Antibody binder design against a DXP reductoisomerase C-terminal domain-containing protein

Target (residues unprefixed): MRLAKEAGSSGCCLPAVYNAANEECVAAFVAGRLPFLGMVETLERVLDEAPDFDEPGTVEDVLAAETWARSHAQRIIGEGA

Starting Fv (heavy chain H: and light chain L:, each numbered sequentially): VH: DVQLQESGPSLVKPSQTLSLTCSVTGDSVGERGWSWIRKFPGNRLEYMGYVDVEGDTNYNPSLKSRISITRDTSKNQYYLDLNSVTTEDTATYYCANFLLYYWGQGTLVTVSA VL: DIVLTQSPATLSVTPGNSVSLSCRASQSIQYDLHWYQQKSHESPRLLIKYVTVRDSGIPSRFRGRGRGTRFRLSINSVETEDFGMYFCQQDGSLPYTFGGGTKLEIK

A model of the two together, with the target as the first chain:
């Protein structure tokens, strides 16, 4: 499915959120800052706390969701998942 | 449930160091990041800084040369030191978790000669 | 620093009526906007995370919306326990900052 088509609904943003947060978790895991179970917990929190991305959106909306997901994953890792 | 409780002096003289303690129950201080926030008279809130789970700190640039946030895992406490205080540092001080989801009750500190 | 401007400064309402509080950021903070309630002699209480996500135990009459630089908190059918101060807060850019607050008071 094309990225723009996925960005056209809030349900389509969740895969982008997951992937962006997972990239941050993998980086932290490789760096030794996050154990494997911590990656799972971080991803679950990111998805649970994701804002309602208001409307089916543009590519810009998907990019904003990804930016949010990376930032929030980084904050959860800093808090200590 | 995690609980946070601030303690320390309620009165500090200008030029002294303000030192506050946050006592944590229900979680391990060494396994988490923590924050300090203050509220001035007139309802203005200021984020002061954090210590993260790795022990790294980030301070509000307005306070960077004066502020220190540290942890003591054996006592399950973390601390705020604010050097060289003036009357403008009079505020209610709050401890909170890293993301600001849970706050302590707050403690009023007055800086006066 | 990102400035959060809240309006109005004071909002008078009769219980049972609905209100909307505004928070405007000096530059885009995307979705990194949170709402807190603070009653007299209490610490701030988290209401809403990331624009729309109610914290655990927060009644559904509290709803947030917005994105970027303009955000609103709606309270449908205000109850007597809702009176107090409301603050927005951003964590999109360091240093994190708070709005100046809106006082919700009984009319």
């Amino acid at each position: 499915m094309r990225l723009a088509k996925e960005a056209g609904s809030s349900g389509c943003c969740l895969p982008a959120v997951y992937n962006a947060a997972n990239e941050e978790c993998v980086a932290a895991f490789v760096a030794g800052r996050l154990p494997f179970l911590g990656m799972v917990e971080t991803l679950e929190r990111v998805l649970d706390e994701a804002p309602d991305f208001d409307e089916p959106g543009t590519v810009e909306d998907v990019l904003a969701a990804e930016t949010w997901a990376r930032s929030h994953a980084q904050r959860i890792i800093g808090e200590g998942a | 449930d995690v609980q946070l409780q601030e303690s320390g002096p309620s009165l500090v003289k200008p030029s002294q160091t303000l030192s506050l303690t946050c006592s944590v129950t229900g979680d391990s201080v060494g396994e988490r990041g923590w924050s300090w926030i203050r509220k001035f008279p007139g309802n203005r809130l200021e984020y002061m800084g954090y210590v993260d789970v790795e022990g790294d700190t980030n301070y509000n640039p307005s306070l960077k040369s004066r502020i220190s946030i540290t942890r003591d895992t054996s006592k399950n406490q973390y601390y705020l030191d604010l050097n060289s205080v003036t009357t403008e540092d009079t505020a209610t001080y709050y401890c909170a978790n890293f993301l600001l989801y849970y706050w302590g009750q707050g403690t009023l500190v007055t800086v006066s000669a | 620093d990102i400035v959060l401007t809240q309006s109005p400064a004071t909002l008078s309402v009769t219980p049972g009526n609905s209100v909307s509080l505004s928070c405007r950021a000096s530059q885009s903070i995307q979705y990194d906007l949170h709402w807190y309630q603070q009653k007299s002699h209490e610490s701030p209480r988290l209401l809403i995370k990331y624009v729309t996500v109610r914290d655990s135990g927060i009644p559904s009459r509290f709803r947030g919306r917005g994105r970027g630089t303009r955000f609103r908190l709606s309270i449908n059918s205000v109850e007597t326990e809702d009176f107090g101060m409301y603050f927005c807060q951003q964590d999109g850019s360091l240093p994190y900052t708070f709005g100046g607050g809106t006082k919700l008071e009984i009319k």

All structures and binding effects here are computed, not measured.

Trial 1. Problem: H:Gly33 (CDR-H1) hydrogen-bonds to Glu79 backbone to backbone, L:Asp32 (CDR-L1) salt-bridges Arg75, and L:Thr52 (CDR-L2) bonds to Asp52's backbone. What does H:p.Gly33Trp + L:p.Asp32Ser + L:p.Thr52Val do? Solution: It scores far below the parent, the starting design, with no reliable pose. Tryptophan may crowd Glu79, while the other changes remove a charge and a bonding hydroxyl.

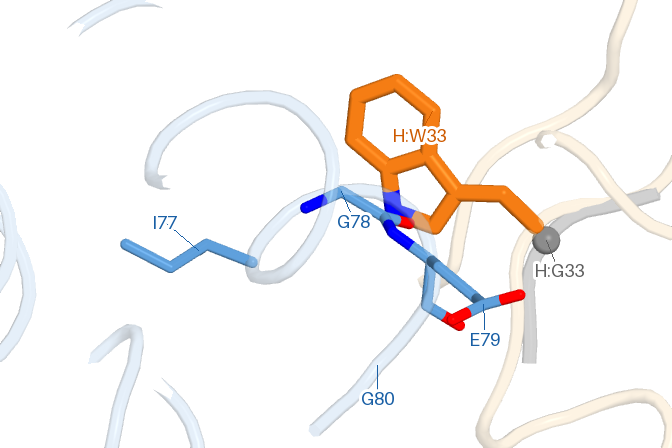
H:p.Gly33Trp overlaid near Gly78, Glu79 and Gly80, with the old side chain gray, the new orange and the target blue. Each close-up shows one of several predicted models, with close polar atoms joined by dashes; the description keeps to bonds found in a majority of the models.

Trial 2. Problem: H:Leu99 (CDR-H3) rests against Arg75 and Glu79, and L:Val53 (CDR-L2) against Glu49. How does H:p.Leu99Tyr + L:p.Val53Ile fare? Solution: It underperforms badly in silico. Its placement is uncertain, so contacts cannot explain why.

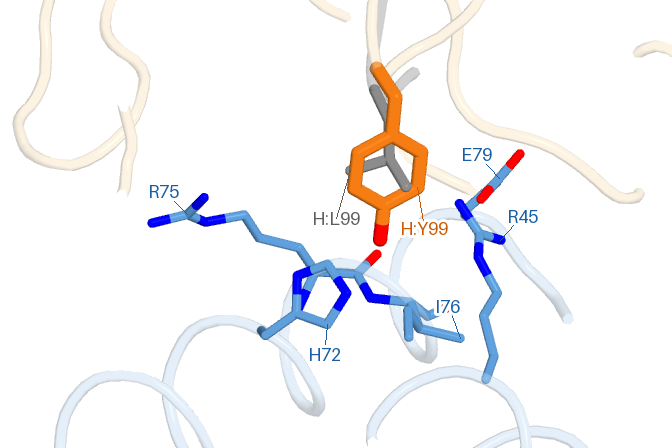
H:p.Leu99Tyr near Arg75 and Glu79.

Trial 3. Problem: H:Asp52 (CDR-H2) touches Gly78. What follows from changing it, H:Leu99 and L:Thr52 with H:p.Asp52Glu + H:p.Leu99Ile + L:p.Thr52Val? Solution: The variant scores far below the parent and docks unreliably. Losing the L:Thr52 hydroxyl is again a suspect, though never tested alone.

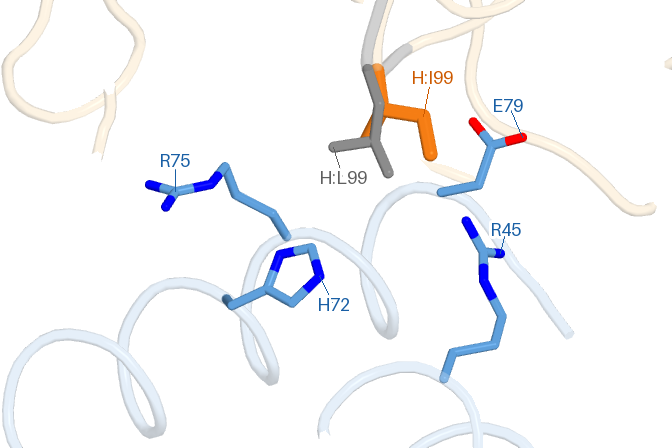
H:p.Leu99Ile near Arg75 and Glu79.

Trial 4. Problem: Both H:Gly33 and H:Leu99 contact Glu79. What about H:p.Gly33Leu + H:p.Leu99Val? Solution: The pair is predicted to destabilize the complex greatly, and no dependable pose emerges. Leucine may be too large at H:33, and valine too short at H:99.

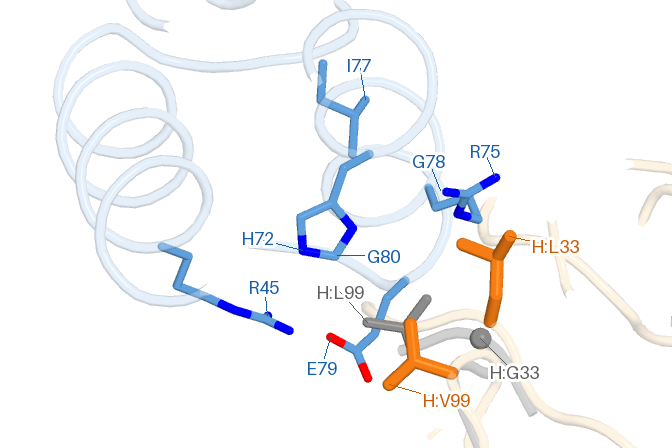
H:p.Gly33Leu + H:p.Leu99Val overlaid near Arg75 and Glu79.

Trial 5. Problem: H:Phe98 (CDR-H3) lies against Arg75, Gly78 and Glu79, while L:Thr52 and L:Val53 meet Asp52 and Glu49. How does H:p.Phe98Leu + L:p.Thr52Tyr + L:p.Val53Trp compare? Solution: It scores far lower, without a trustworthy pose. Two large rings may overfill the space beside the target's loop.

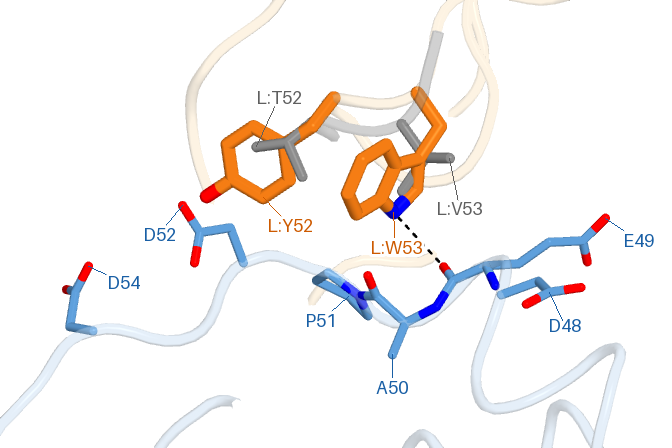
L:p.Thr52Tyr + L:p.Val53Trp near Glu49, Pro51 and Asp52.

Trial 6. Problem: H:Glu31 (CDR-H1) grazes Glu79 and Gly80, and H:Phe98 spans Arg75, Gly78 and Glu79. What does H:p.Glu31Ile + H:p.Phe98Trp do? Solution: In silico, it underperforms heavily. Isoleucine remains marginal, and tryptophan loses Arg75, perhaps because the larger ring fits differently.

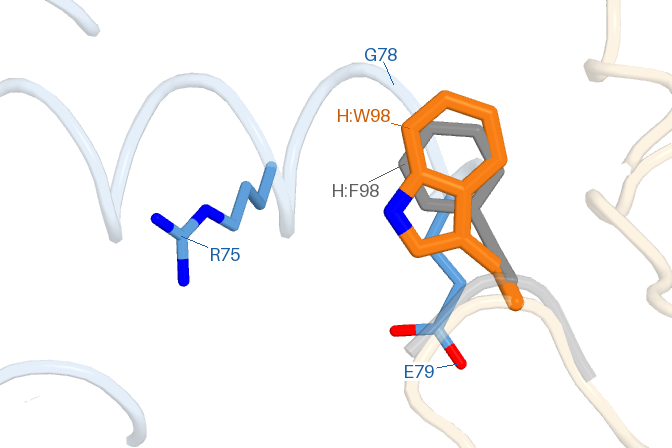
H:p.Phe98Trp near Arg75, Gly78 and Glu79.

Trial 7. Problem: L:Tyr50 (CDR-L2) touches Pro51, Trp68 and His72 and hydrogen-bonds to His72 and Arg75. Changing it alongside H:Glu31 and H:Leu99, how does H:p.Glu31Gln + H:p.Leu99Gln + L:p.Tyr50Phe fare? Solution: It scores far below the parent. H:Gln31 stays peripheral, L:Phe50 trades hydrogen bonds for contact with Glu49, and H:Phe98 leaves Gly78. H:Gln99 bonds to Arg45 but gives up leucine's packing, a plausible cost.

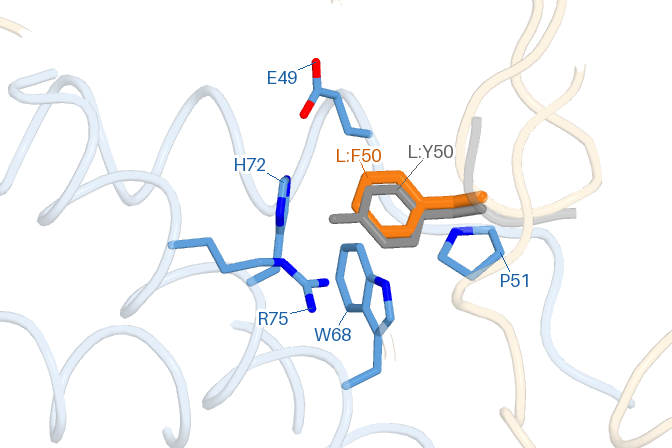
L:p.Tyr50Phe near Pro51, Trp68, His72 and Arg75.

Trial 8. Problem: H:Glu54 (CDR-H2) touches Arg33, and H:Leu99 touches Arg75 and Glu79. What follows from H:p.Glu54Gln + H:p.Leu99His? Solution: Strong destabilization is predicted, with no credible pose. A small polar ring may replace leucine's packing poorly.

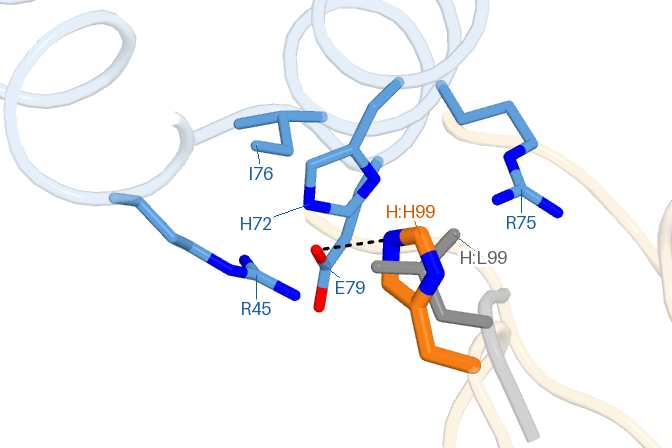
H:p.Leu99His near His72, Arg75 and Glu79.

Trial 9. Problem: H:Tyr101 (CDR-H3) hydrogen-bonds to Glu49, while L:Tyr96 (CDR-L3) brushes Arg75 near H:Leu99. What about H:p.Leu99Asn + H:p.Tyr101Phe + L:p.Tyr96Asn? Solution: It scores far lower and cannot be placed confidently. Reduced nonpolar surface around Arg75 may contribute.

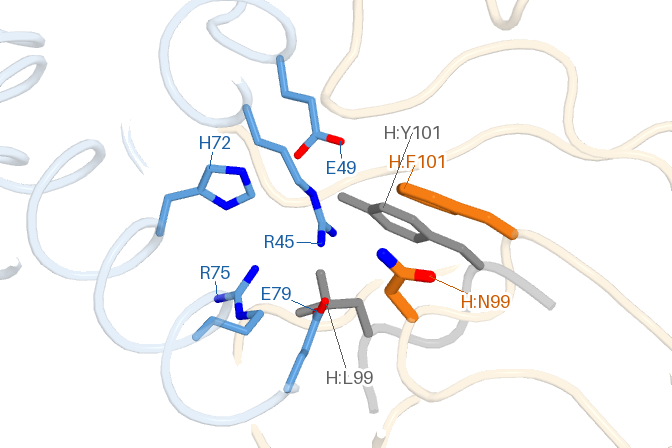
H:p.Leu99Asn + H:p.Tyr101Phe near Glu49, Arg75 and Glu79.

Trial 10. Problem: H:Arg32 (CDR-H1) and H:Gly33 bond to the backbones of Gly80 and Glu79, and L:Val53 touches Glu49. How does H:p.Arg32Asn + H:p.Gly33Ile + L:p.Val53Tyr compare? Solution: It underperforms severely in silico, its pose unresolved. Bulk at H:33 or L:53 is again a possible cause.

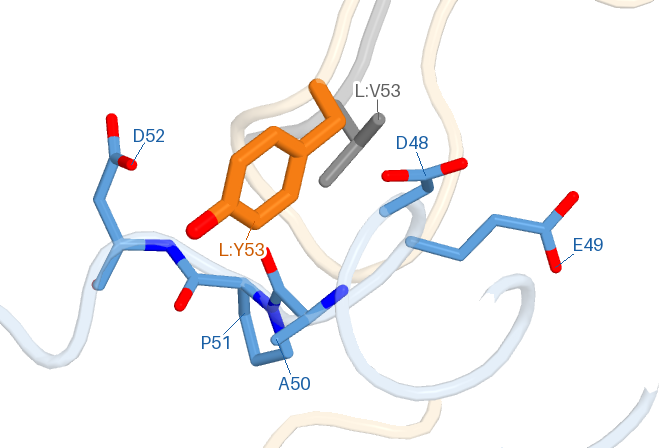
L:p.Val53Tyr overlaid near Glu49, Ala50 and Pro51.

Trial 11. Problem: H:Asp52 and H:Phe98 both touch Gly78, and L:Val53 touches Glu49. What does H:p.Asp52Asn + H:p.Phe98Tyr + L:p.Val53Thr do? Solution: It scores above the parent and replaces it. The heavy-chain contacts persist, while L:Thr53 adds hydrogen bonds to the Glu49 and Ala50 backbones. A hydroxyl on a valine-sized residue probably suits this spot, though all three changes may contribute.

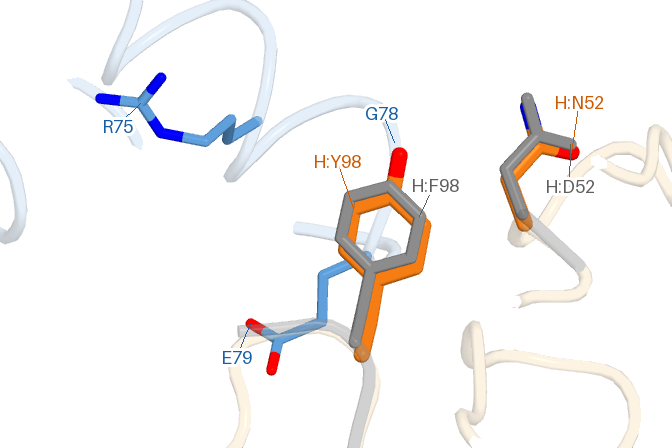
H:p.Asp52Asn + H:p.Phe98Tyr near Arg75, Gly78 and Glu79.

Trial 12. Problem: H:Tyr101 bonds to Glu49, and L:Tyr96 skims Arg75. How does H:p.Tyr101Phe + L:p.Tyr96Lys fare? Solution: It scores about level with the parent, which stays. H:Phe101 only grazes Arg45 and Glu49, L:Lys96 finds no lasting partner, and L:Asp91 loses its Arg75 salt bridge. These bonds may therefore contribute little.

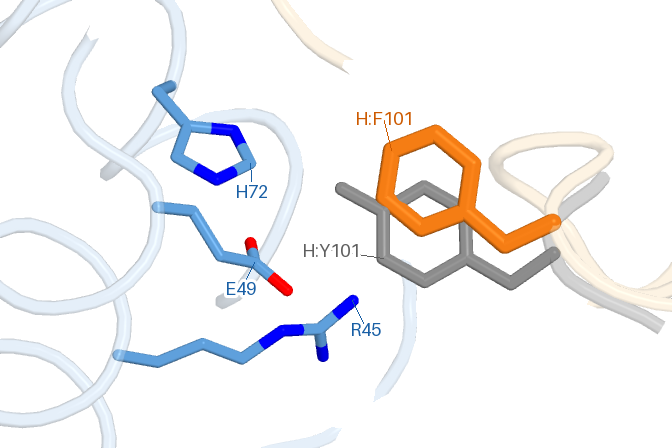
H:p.Tyr101Phe near Arg45, Glu49 and His72.

Trial 13. Problem: H:Glu54 touches Arg33, L:Tyr50 bonds to His72 and Arg75, and L:Asp91 (CDR-L3) salt-bridges Arg75. What follows from H:p.Glu54Ser + L:p.Tyr50Phe + L:p.Asp91Ser? Solution: It outperforms in silico and becomes the parent. H:Ser54 disengages, L:Ser91 keeps only a backbone bond to Arg75, and L:Phe50 adds packing on Glu49 and Arg75. H:Tyr98 leaves Arg75, and L:Arg67 loses an Asp54 salt bridge. Burying fewer polar groups may help, but L:Phe50 also appears in trial 7, so context matters.

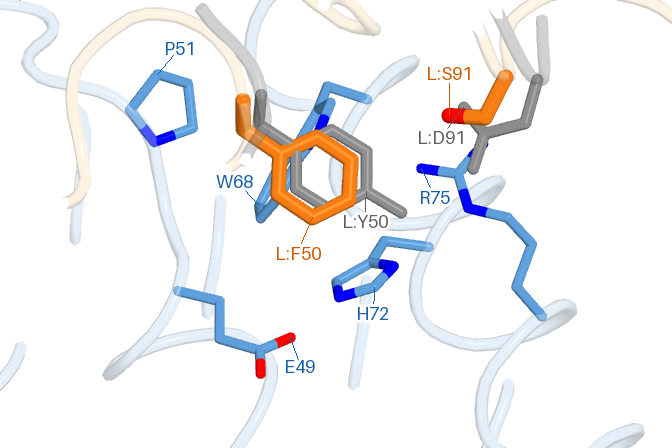
L:p.Tyr50Phe + L:p.Asp91Ser near Trp68, His72 and Arg75.

Trial 14. Problem: L:Tyr31 (CDR-L1) lies against Pro51 and Phe53, and framework L:Lys49 salt-bridges Glu49. What about L:p.Tyr31Lys + L:p.Lys49Asp? Solution: This is predicted to destabilize the complex sharply. The antibody docks differently, with L:Lys31 grazing Thr67 and L:Asp49 bonding to Trp68 and Arg75. Lost aromatic packing and repulsion from Glu49 may disfavor the original pose.

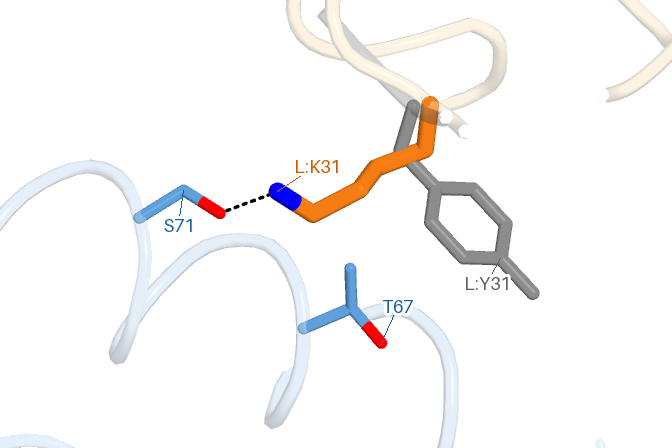
L:p.Tyr31Lys overlaid near Thr67 and Ser71.

Trial 15. Problem: H:Gly33 bonds to Glu79's backbone, and H:Leu99 touches Arg75 and Glu79. How does H:p.Gly33Ser + H:p.Leu99Trp compare? Solution: Predicted to stabilize the complex, it becomes the parent. H:Trp99 packs against Arg45, His72, Arg75, Ile76 and Glu79, also bonding to Glu79. H:Ser33 adds bonding and packing there. H:Tyr50 and H:Asn52 gain Gly80, while H:Arg32 loses its Gly80 bond and H:Val53 releases Gly78. Tryptophan plausibly fills space that smaller residues cannot, and serine bonds without crowding, though neither is tested alone.

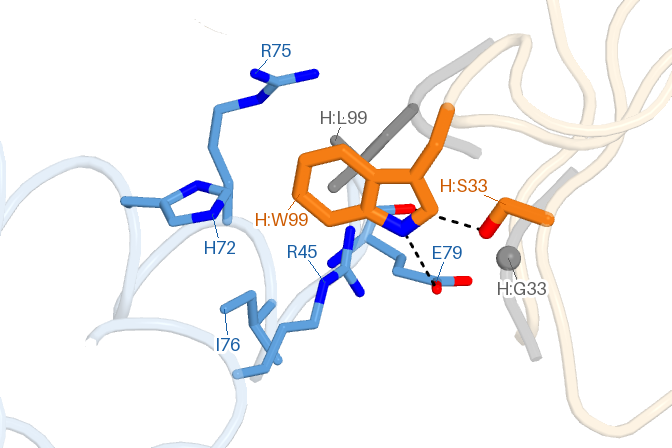
H:p.Gly33Ser + H:p.Leu99Trp near Arg45, His72, Ile76 and Glu79.

Trial 16. Problem: H:Ser33 bonds to Glu79, H:Tyr98 covers Glu79 and Gly80, and L:Phe50 touches Glu49, Pro51, Trp68 and His72. What does H:p.Ser33Gly + H:p.Tyr98Lys + L:p.Phe50Tyr do? Solution: It scores far below the parent. H:Gly33 disengages, and H:Lys98, H:Tyr50 and H:Asn52 all miss Gly80. L:Tyr50 bonds to His72 but leaves Pro51, and L:Asp32 regains its Arg75 salt bridge. Looser contact with the target's tail probably outweighs those bonds.

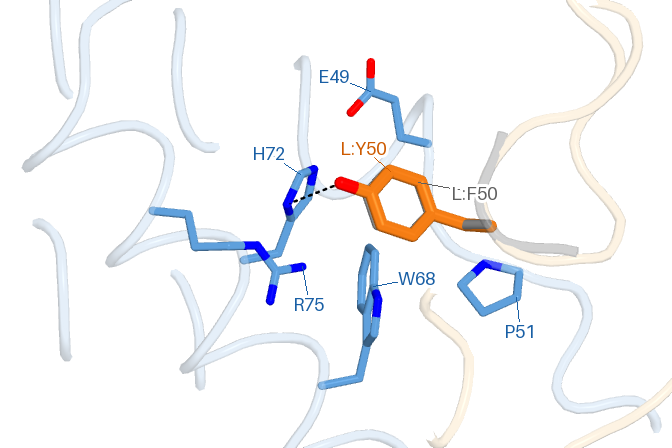
L:p.Phe50Tyr near Pro51, Trp68 and His72.

The best design carries the changes from trials 11, 13 and 15, and scores far above the start with a confidently predicted interface.

Final Fv: VH: DVQLQESGPSLVKPSQTLSLTCSVTGDSVGERSWSWIRKFPGNRLEYMGYVNVSGDTNYNPSLKSRISITRDTSKNQYYLDLNSVTTEDTATYYCANYWLYYWGQGTLVTVSA VL: DIVLTQSPATLSVTPGNSVSLSCRASQSIQYDLHWYQQKSHESPRLLIKFVTTRDSGIPSRFRGRGRGTRFRLSINSVETEDFGMYFCQQSGSLPYTFGGGTKLEIK

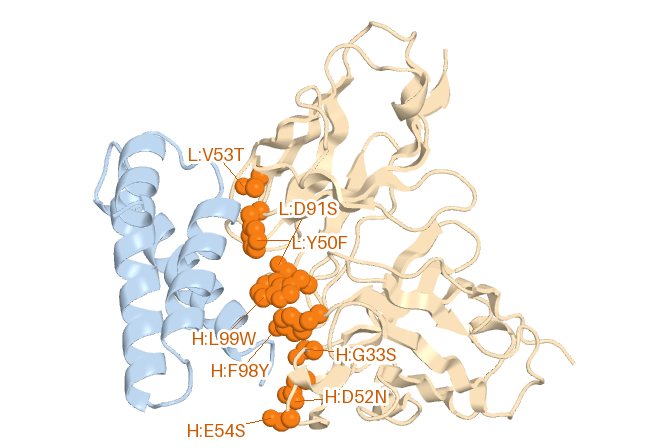
The final complex, with the target pale blue, the binder pale orange and changed side chains as orange spheres.

The predictions favor tryptophan at H:99 against the helical residues Arg45, His72, Arg75 and Ile76, with small polar H:Ser33, neutral H:Asn52 and aromatic H:Tyr98 holding the Glu79–Ala81 tail. Around Glu49–Phe53, they favor rings at L:31 and L:50, a positive charge at L:49, and threonines at L:52 and L:53 to bond with the target's backbone. Salt bridges to Arg75 appear dispensable. They disfavor combinations with bulk at H:33, large rings at L:52 or L:53, small or polar replacements at H:99, or an acid at L:49. Because changes always come in groups, each preference remains an inference.